The target is a RusA family crossover junction endodeoxyribonuclease from Betaproteobacteria, a type of enzyme that cuts four-way DNA junctions. The site lies along an exposed beta strand near its N terminus and spreads across the neighbouring sheet and loops.

Target sequence: MKSITLVLPYPISANRYWRTYMPKGFKAPVTTLSAEAKAYKKLVAGIIHRAGVRKPFDGRVAVDIALYPHRPQDWARRAKKDPECWDDDVQCIDLDNANKVLLDSLKGLVFHDDKWVRKLFGERMEPDGDARVVVTITQLVPERAQQGLFAARQKHRATRGNDGTCSSTETLGSLGGRHRKLASNLRGD

The starting binder is a 121-residue nanobody: QVQLVESGGGVVQPGRSLRLSCAASGFTFSNYDMGWYRQAPGKQRELVASITLTGRLINYADSVKGRFTISRDNSKNTMYLQMNSLKPEDTAVYYCAKAKYNSYFDEADYWGQGTQVTVSS

Folding the sequences together gives this model.
Amino acid sequence: MKSITLVLPYPISANRYWRTYMPKGFKAPVTTLSAEAKAYKKLVAGIIHRAGVRKPFDGRVAVDIALYPHRPQDWARRAKKDPECWDDDVQCIDLDNANKVLLDSLKGLVFHDDKWVRKLFGERMEPDGDARVVVTITQLVPERAQQGLFAARQKHRATRGNDGTCSSTETLGSLGGRHRKLASNLRGD
Amino acid sequence: QVQLVESGGGVVQPGRSLRLSCAASGFTFSNYDMGWYRQAPGKQRELVASITLTGRLINYADSVKGRFTISRDNSKNTMYLQMNSLKPEDTAVYYCAKAKYNSYFDEADYWGQGTQVTVSS
Repeated sequence: MKSITLVLPYPISANRYWRTYMPKGFKAPVTTLSAEAKAYKKLVAGIIHRAGVRKPFDGRVAVDIALYPHRPQDWARRAKKDPECWDDDVQCIDLDNANKVLLDSLKGLVFHDDKWVRKLFGERMEPDGDARVVVTITQLVPERAQQGLFAARQKHRATRGNDGTCSSTETLGSLGGRHRKLASNLRGD
Repeated sequence: QVQLVESGGGVVQPGRSLRLSCAASGFTFSNYDMGWYRQAPGKQRELVASITLTGRLINYADSVKGRFTISRDNSKNTMYLQMNSLKPEDTAVYYCAKAKYNSYFDEADYWGQGTQVTVSS
């Protein structure tokens, strides 16, 4: 298993990362990267390069995102008053927007494309100083490849002829076939 | 100053259990991935288990999968290793280790002094 942890700059919000406008003569609006988004991607790429990443992980990945908002100057007073919930009022971009920006900034550099992200975790963290995001990307080994050809039978192969190979799974260890529908995370679309 | 202090080692019979603890200080524990390494006599130090700063992603060496469980409690600045079904091959000095930023998970920049685990009849 391979895994890498990167400390990245606090992401800009999604509404500053993508720009949507109506070019003269077009029938529909066009969405493109903002100047701030291009600058953010360049900073991220530099960090990835200095961390020794030569090419993206092949295949499936898990992405774990820990988002740290900036710690306000009066944090100690707030925490003394309410140790459990003092940071509820701290300004922070929405976690789902942070996830979108971070995945866009990492693809092609640490993993090939968003379709390979099989697990995505996000957590808004209690502030501890400077605003930042910490991302861990882990290369995943497909479970069916580990279990061998006959590990997960279910339907196919035993009842007639040659299809399911005696509960030899349908092939395929695919990607966990049926789960591909369930494994995609809803991102609030 | 970074300090990592392991405890919980000892001498046990095969098939028994031990729980190791690592008390961390001198850095913001919750910001770092952590791991357990071990070194048997005459062998190189090897990664046993690792855990991300949030605790959500965990890796084990093949030799310990299903027997060992790594965990962390960020509120106590402590990492744990539950070692079940111990074998003589598990005899080693066990080290708590801190990963550095912007690195692969198996790269550590600080180790504790270690705690001895001996599994013998």

Numbering runs sequentially along each chain, with no antibody scheme, and CDR1 to CDR3 are the nanobody's binding loops. Every structure and outcome here is computed, with no lab measurement. Each variant is built on and compared with the best design so far, called the template.

## Positions 52, 56 and 102

The first variant has valine in place of Thr52 and tyrosines in place of Arg56 and Asn102. All told, it is predicted to bind the target far more weakly.

In the template, Thr52 rests on target Thr136, Arg56 forms salt bridges with target Asp64 and Glu123, and Asn102 hydrogen-bonds to the target backbone at Thr5 and Val7. The variant cannot be placed reliably, and no single mutation can be blamed.

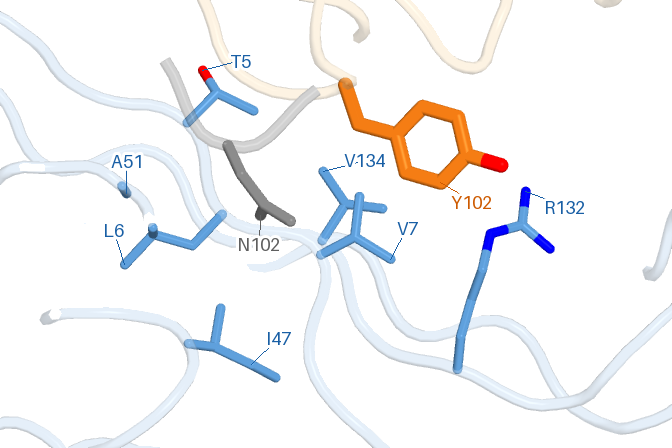
Tyrosine (orange) in place of Asn102 (gray), overlaid on the template's pose near target Thr5, Leu6 and Val7 (blue). Only one of the repeated predictions is pictured each time, with dashes for its possible hydrogen bonds; the text goes by what most predictions agree on, which may be fewer bonds.

## Positions 31, 54 and 102

The binder with glutamate in place of Asn31, histidine in place of Thr54 and tryptophan in place of Asn102 is predicted to underperform the template badly.

Asn31 hydrogen-bonds to target Tyr68, Asp128 and Arg132, and Thr54 to target Asp64. Rings may fit poorly where the small, polar Thr54 and Asn102 sit, but there is no dependable structure to check.

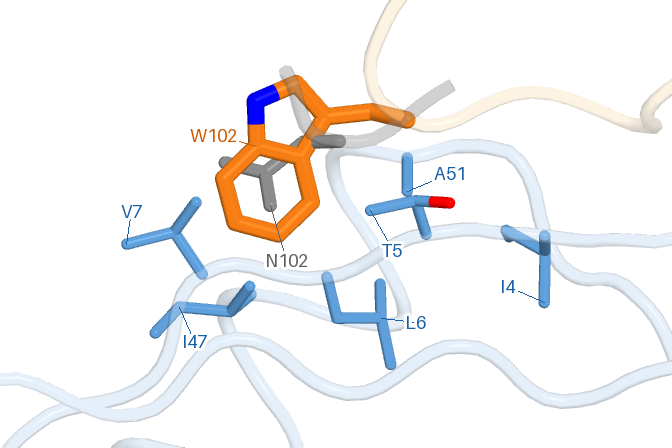
Tryptophan in place of Asn102, near target Leu6, Ile47 and Ala51.

## Positions 30, 31 and 56

If the binder takes on leucine in place of Ser30 and isoleucines in place of Asn31 and Arg56, its engagement with the target is expected to be severely impaired.

Ser30 only grazes target Tyr68, but the other two make hydrogen bonds and salt bridges that hydrocarbon side chains cannot supply. That may be why no convincing complex emerges.

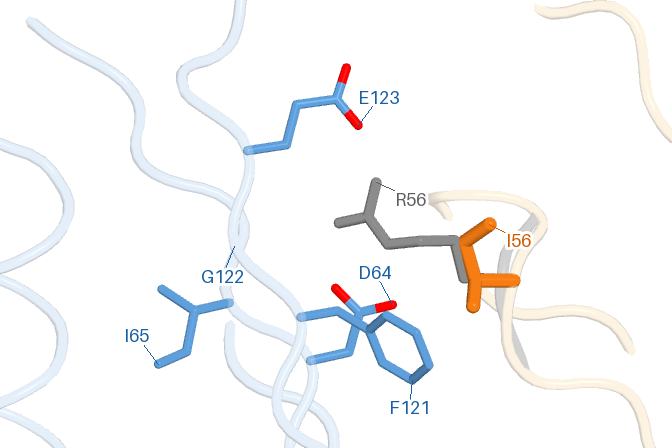
Isoleucine in place of Arg56, overlaid on the template's pose near target Asp64, Phe121 and Glu123.

## Position 33

With glycine in place of Asp33, predicted affinity is lower than the template's.

This CDR1 aspartate lies against target Thr5 and hydrogen-bonds to it. Removing the side chain plausibly costs an anchor, though the variant's placement is uncertain.

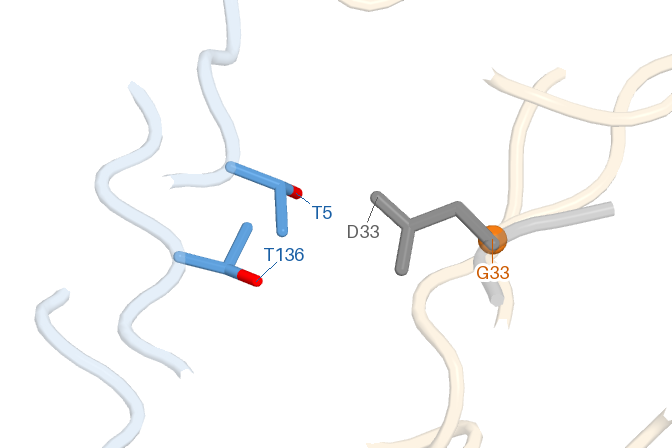
Glycine in place of Asp33, near target Thr5 and Thr136.

## Position 31

Next comes glutamate in place of Asn31, alone. The variant is predicted to bind far more strongly than the template.

Glu31 trades asparagine's hydrogen bonds for a salt bridge with target Arg132, despite the like charge of target Asp128 nearby. The binder shifts: Asp33 and Thr52 gain hydrogen bonds to target Thr136 and Asp64 respectively, Leu47 meets target Met1, and Arg56 loses its bridge to target Asp64. The gain may reflect both the charge pair and the new seating.

Glu31 joins the template. Its earlier poor showing probably owes more to the mutations that accompanied it.

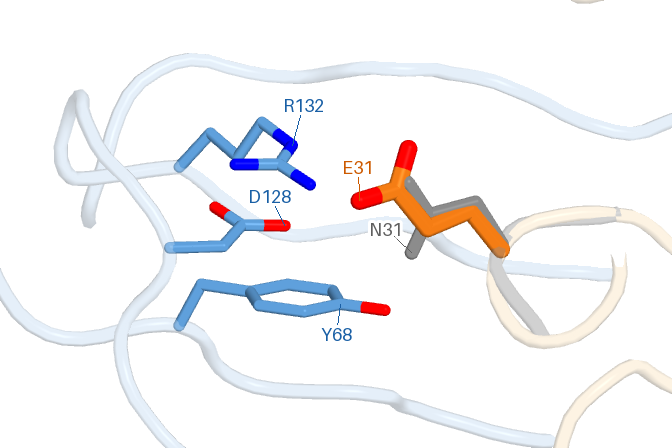
Glutamate in place of Asn31, near target Tyr68, Asp128 and Arg132, with the old binder overlaid on the new pose.

## Position 56

All told, the variant with tyrosine in place of Arg56 is predicted to bind much more weakly.

This CDR2 arginine leans on target Phe121 and pairs with target Glu123. Tyrosine could offer packing but no positive charge, which suggests the charge matters, although no trustworthy pose confirms it.

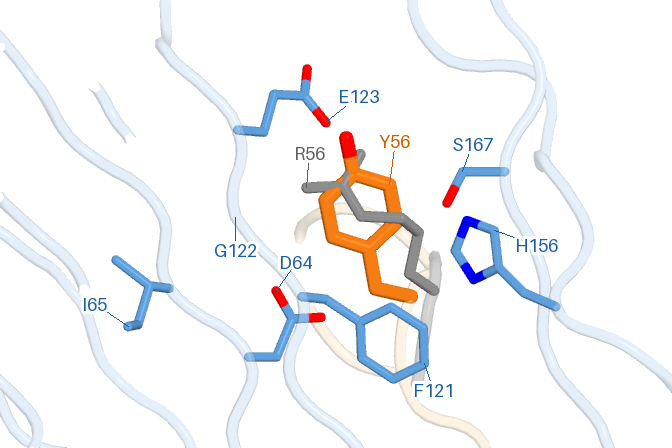
Tyrosine in place of Arg56, overlaid on the template's pose near target Asp64, Phe121 and Glu123.

## Position 103

The binder with glycine in place of Ser103 falls far short of the template in predicted binding.

Ser103, in CDR3, makes a backbone-to-backbone hydrogen bond with target Thr5. Glycine could do the same, so that contact does not explain the loss. The variant has no settled placement, perhaps because glycine loosens the loop.

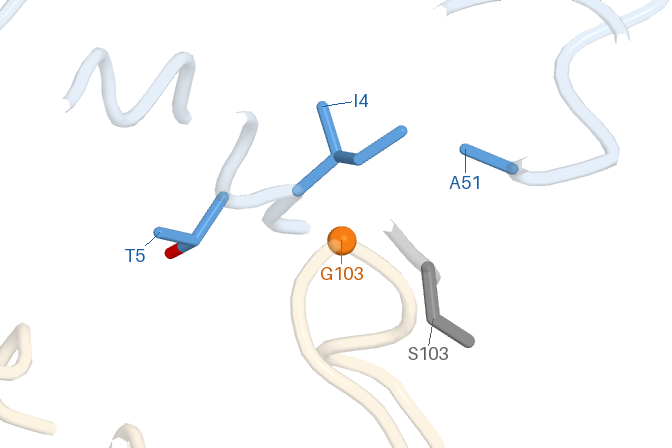
Glycine in place of Ser103, near target Ile4, Thr5 and Ala51.

## Positions 31, 101 and 103

If the binder takes on arginine in place of Glu31, proline in place of Tyr101 and glycine in place of Ser103, its engagement is expected to be impaired.

In a shifted pose, Arg31 bridges to target Asp128 while sitting near target Arg132, and Gly103 keeps the backbone bond. Tyr101 covers target Thr5, Val7 and Val134, whereas proline only brushes the first two. That lost packing is a plausible contributor.

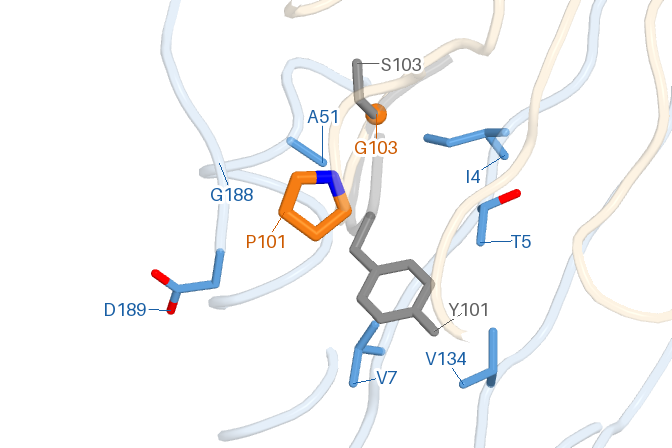
Glycine in place of Ser103 and proline in place of Tyr101, near target Thr5, Val7 and Val134.

## Positions 101, 103 and 105

With proline in place of Tyr101, glycine in place of Ser103 and leucine in place of Phe105, computed affinity is lower than the template's.

Leu105 preserves phenylalanine's packing and backbone bond with target Ser3, and Gly103 still bonds to target Thr5. Pro101 has no lasting contact in the shifted pose, again casting suspicion on that position.

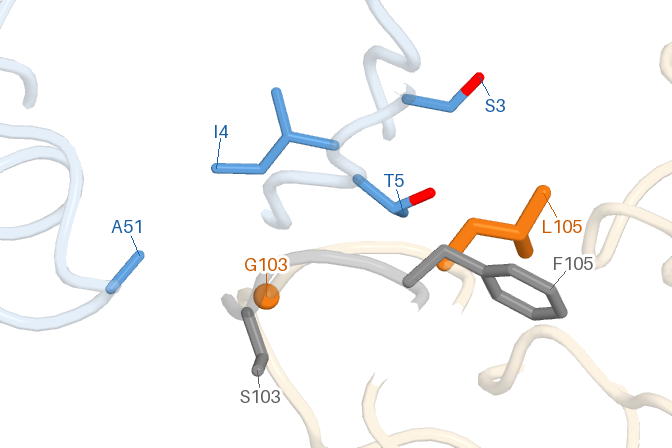
Glycine in place of Ser103 and leucine in place of Phe105, near target Ser3, Ile4 and Thr5.

## Positions 31, 101 and 104

This variant has arginine in place of Glu31, proline in place of Tyr101 and tryptophan in place of Tyr104. It is modelled as binding less strongly than the template.

The binder docks differently, with Arg31 pairing with target Asp128. Trp104 retains tyrosine's contacts with target Ile4 and Phe57 and also reaches target Ser3 and Val53. A larger ring seems to fit, but Pro101 again lacks a stable partner.

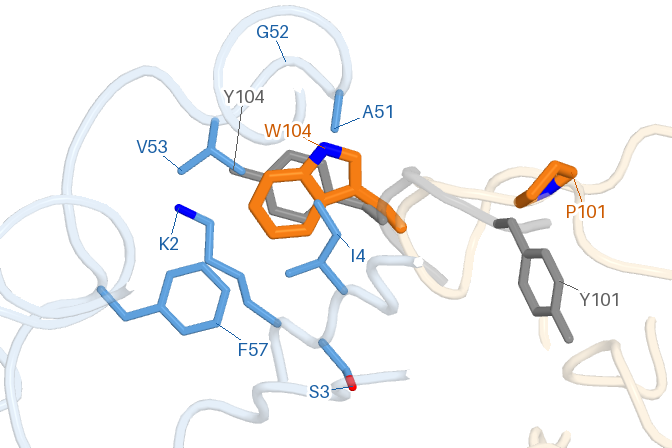
Tryptophan in place of Tyr104 and proline in place of Tyr101, with target Ile4, Val53 and Phe57.

## Position 101

All told, the variant with only proline in place of Tyr101 is predicted to bind far more weakly.

Packing against target Thr5, Val7 and Val134 disappears at this position, and the binder adopts another pose. Proline is therefore harmful by itself, probably because it removes a broad side chain and constrains the backbone. The milder losses in combination suggest that effects do not simply add.

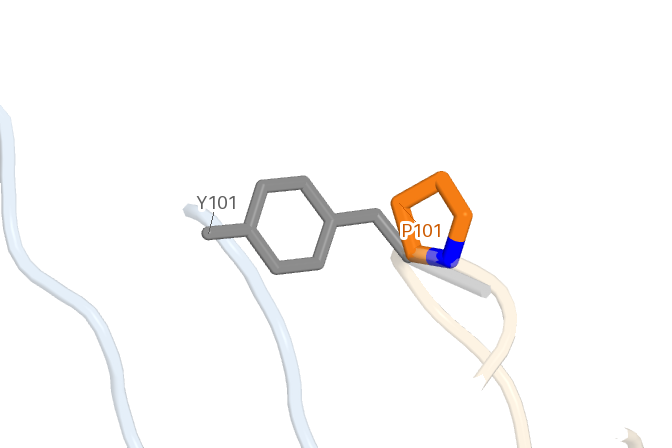
Proline in place of Tyr101, with the old binder overlaid on the new pose and no target residue close enough to draw.

## Positions 54, 58 and 110

The binder with isoleucine in place of Thr54, asparagine in place of Ile58 and phenylalanine in place of Tyr110 is predicted to underperform the template.

Thr54 hydrogen-bonds to target Asp64 and touches target Glu123. Isoleucine, lacking a hydroxyl, instead meets target Ala66 in a different pose. The lost bond is the likeliest cause, since positions 58 and 110 make no consistent contact before or after, though they could act indirectly.

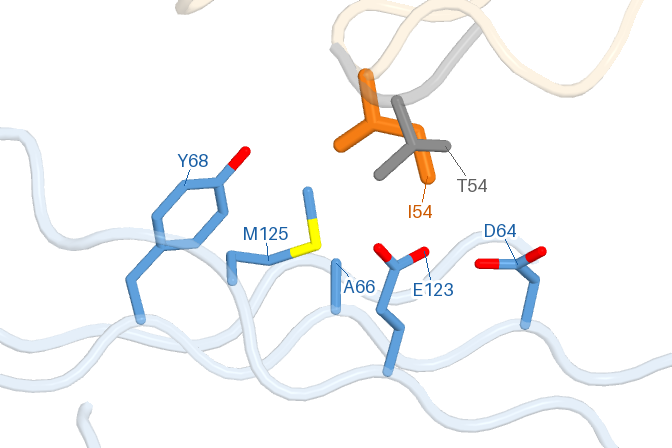
Isoleucine in place of Thr54, near target Asp64, Ala66 and Glu123.

## Positions 31, 52 and 55

If the binder takes on arginine in place of Glu31, asparagine in place of Thr52 and glutamine in place of Gly55, its engagement is expected to be enhanced.

Position 31 switches its salt bridge from target Arg132 to target Asp128. Asn52 keeps the hydrogen bond to target Asp64 and adds one to target Thr136, while position 55 stays off the interface. As the binder shifts, Arg56 regains its bridge to target Asp64 and Leu57 settles on target Thr136, though Asp33 loses its bond there and Leu47 leaves target Met1. Credit cannot be divided, and all three mutations enter the template.

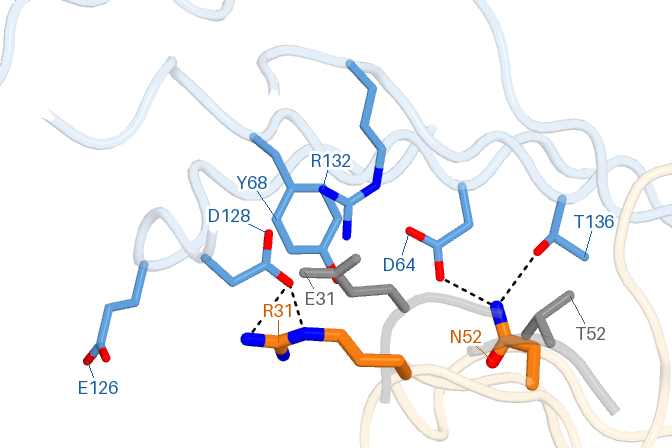
Arginine in place of Glu31 and asparagine in place of Thr52, with target Asp64, Asp128, Arg132 and Thr136.

## Positions 31, 98 and 104

With lysine in place of Arg31, aspartate in place of Lys98 and histidine in place of Tyr104, predicted affinity is lower than the template's.

Lys31 maintains the bridge to target Asp128, and position 98 has no regular contact either way. His104 gives up tyrosine's packing on target Ile4, Val53 and Phe57 and merely skims target Ala51, while Phe105 loses its backbone bond to target Ser3. A smaller, more polar ring probably suits this hydrophobic patch poorly.

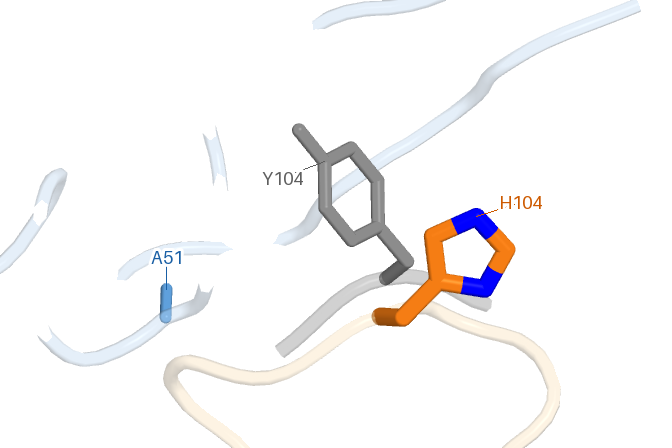
Histidine in place of Tyr104, near target Ala51, with the old binder overlaid on the new pose.

## Position 103 revisited

Glycine in place of Ser103 is now assessed on the updated template. The variant is predicted to bind much less strongly.

Serine again has its backbone bond to target Thr5, and the glycine variant again cannot be placed with confidence. Flexibility remains a tentative explanation, since Gly103 does hold that bond in variants containing the more rigid Pro101.

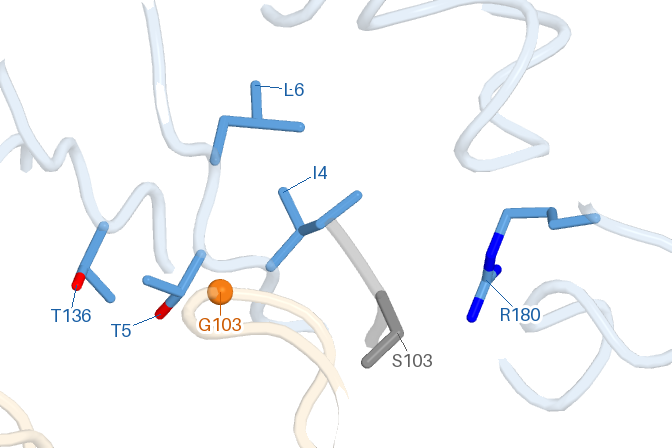
Glycine in place of Ser103, overlaid on the template's pose near target Ile4, Thr5 and Leu6.

## Positions 53, 101 and 109

This variant has isoleucine in place of Leu53, methionine in place of Tyr101 and proline in place of Asp109. All told, it is predicted to bind more strongly.

In a shifted pose, Ile53 keeps leucine's contact with target Val134 and adds target Tyr68. Flexible Met101 lies against target Thr5 and Val7, where this template's tyrosine meets only the latter. Position 109 remains off the interface, though proline might shape CDR3. All three are carried forward, their separate contributions unknown.

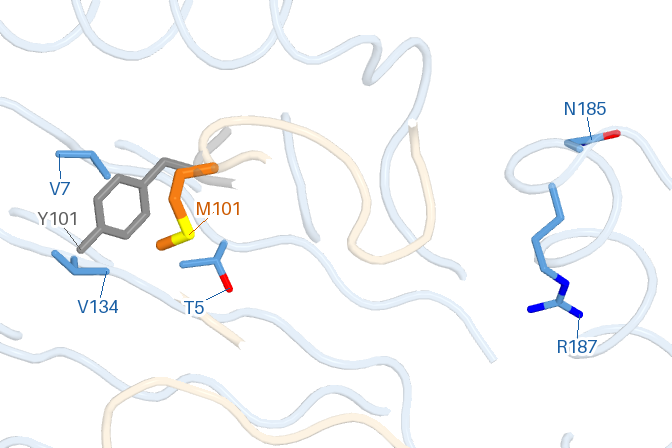
Methionine in place of Tyr101, near target Thr5, Val7 and Val134.

## What this target wants

The best design overall is: QVQLVESGGGVVQPGRSLRLSCAASGFTFSRYDMGWYRQAPGKQRELVASINITQRLINYADSVKGRFTISRDNSKNTMYLQMNSLKPEDTAVYYCAKAKMNSYFDEAPYWGQGTQVTVSS

It differs from the start by Arg31, Asn52, Ile53, Gln55, Met101 and Pro109. Its interface is confidently modelled, and its predicted binding is far stronger.

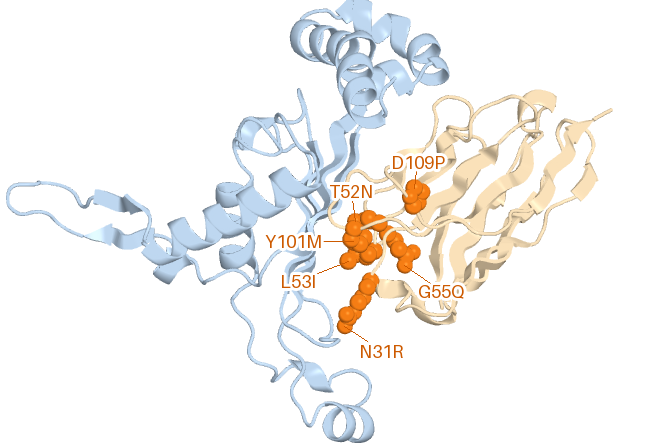
The whole final complex, with the target pale blue, the binder pale orange and side chains that differ from the start as orange spheres.

The predictions favor a CDR3 that pairs its backbone with target Ser3 and Thr5. Around that pairing, they favor a substantial packing residue at 101, such as methionine or tyrosine, and a large aromatic at 104 against target Ile4, Val53 and Phe57.

In CDR2, they favor small hydrogen-bonding residues at 52 and 54 around target Asp64, a hydrophobic residue at 53, and arginine at 56 facing target Asp64 and Glu123. In CDR1, they favor keeping Asp33 and placing a charge at 31, where either sign finds a partner, although only glutamate's benefit is shown in isolation.

The clearest things to avoid are proline at 101, glycine at 103 or 33, and tyrosine at 56, each of which lowers predicted binding alone. Histidine at 104, bulky rings at 102, and isoleucine or histidine at 54 also look unfavorable, but that evidence comes only from combined mutations.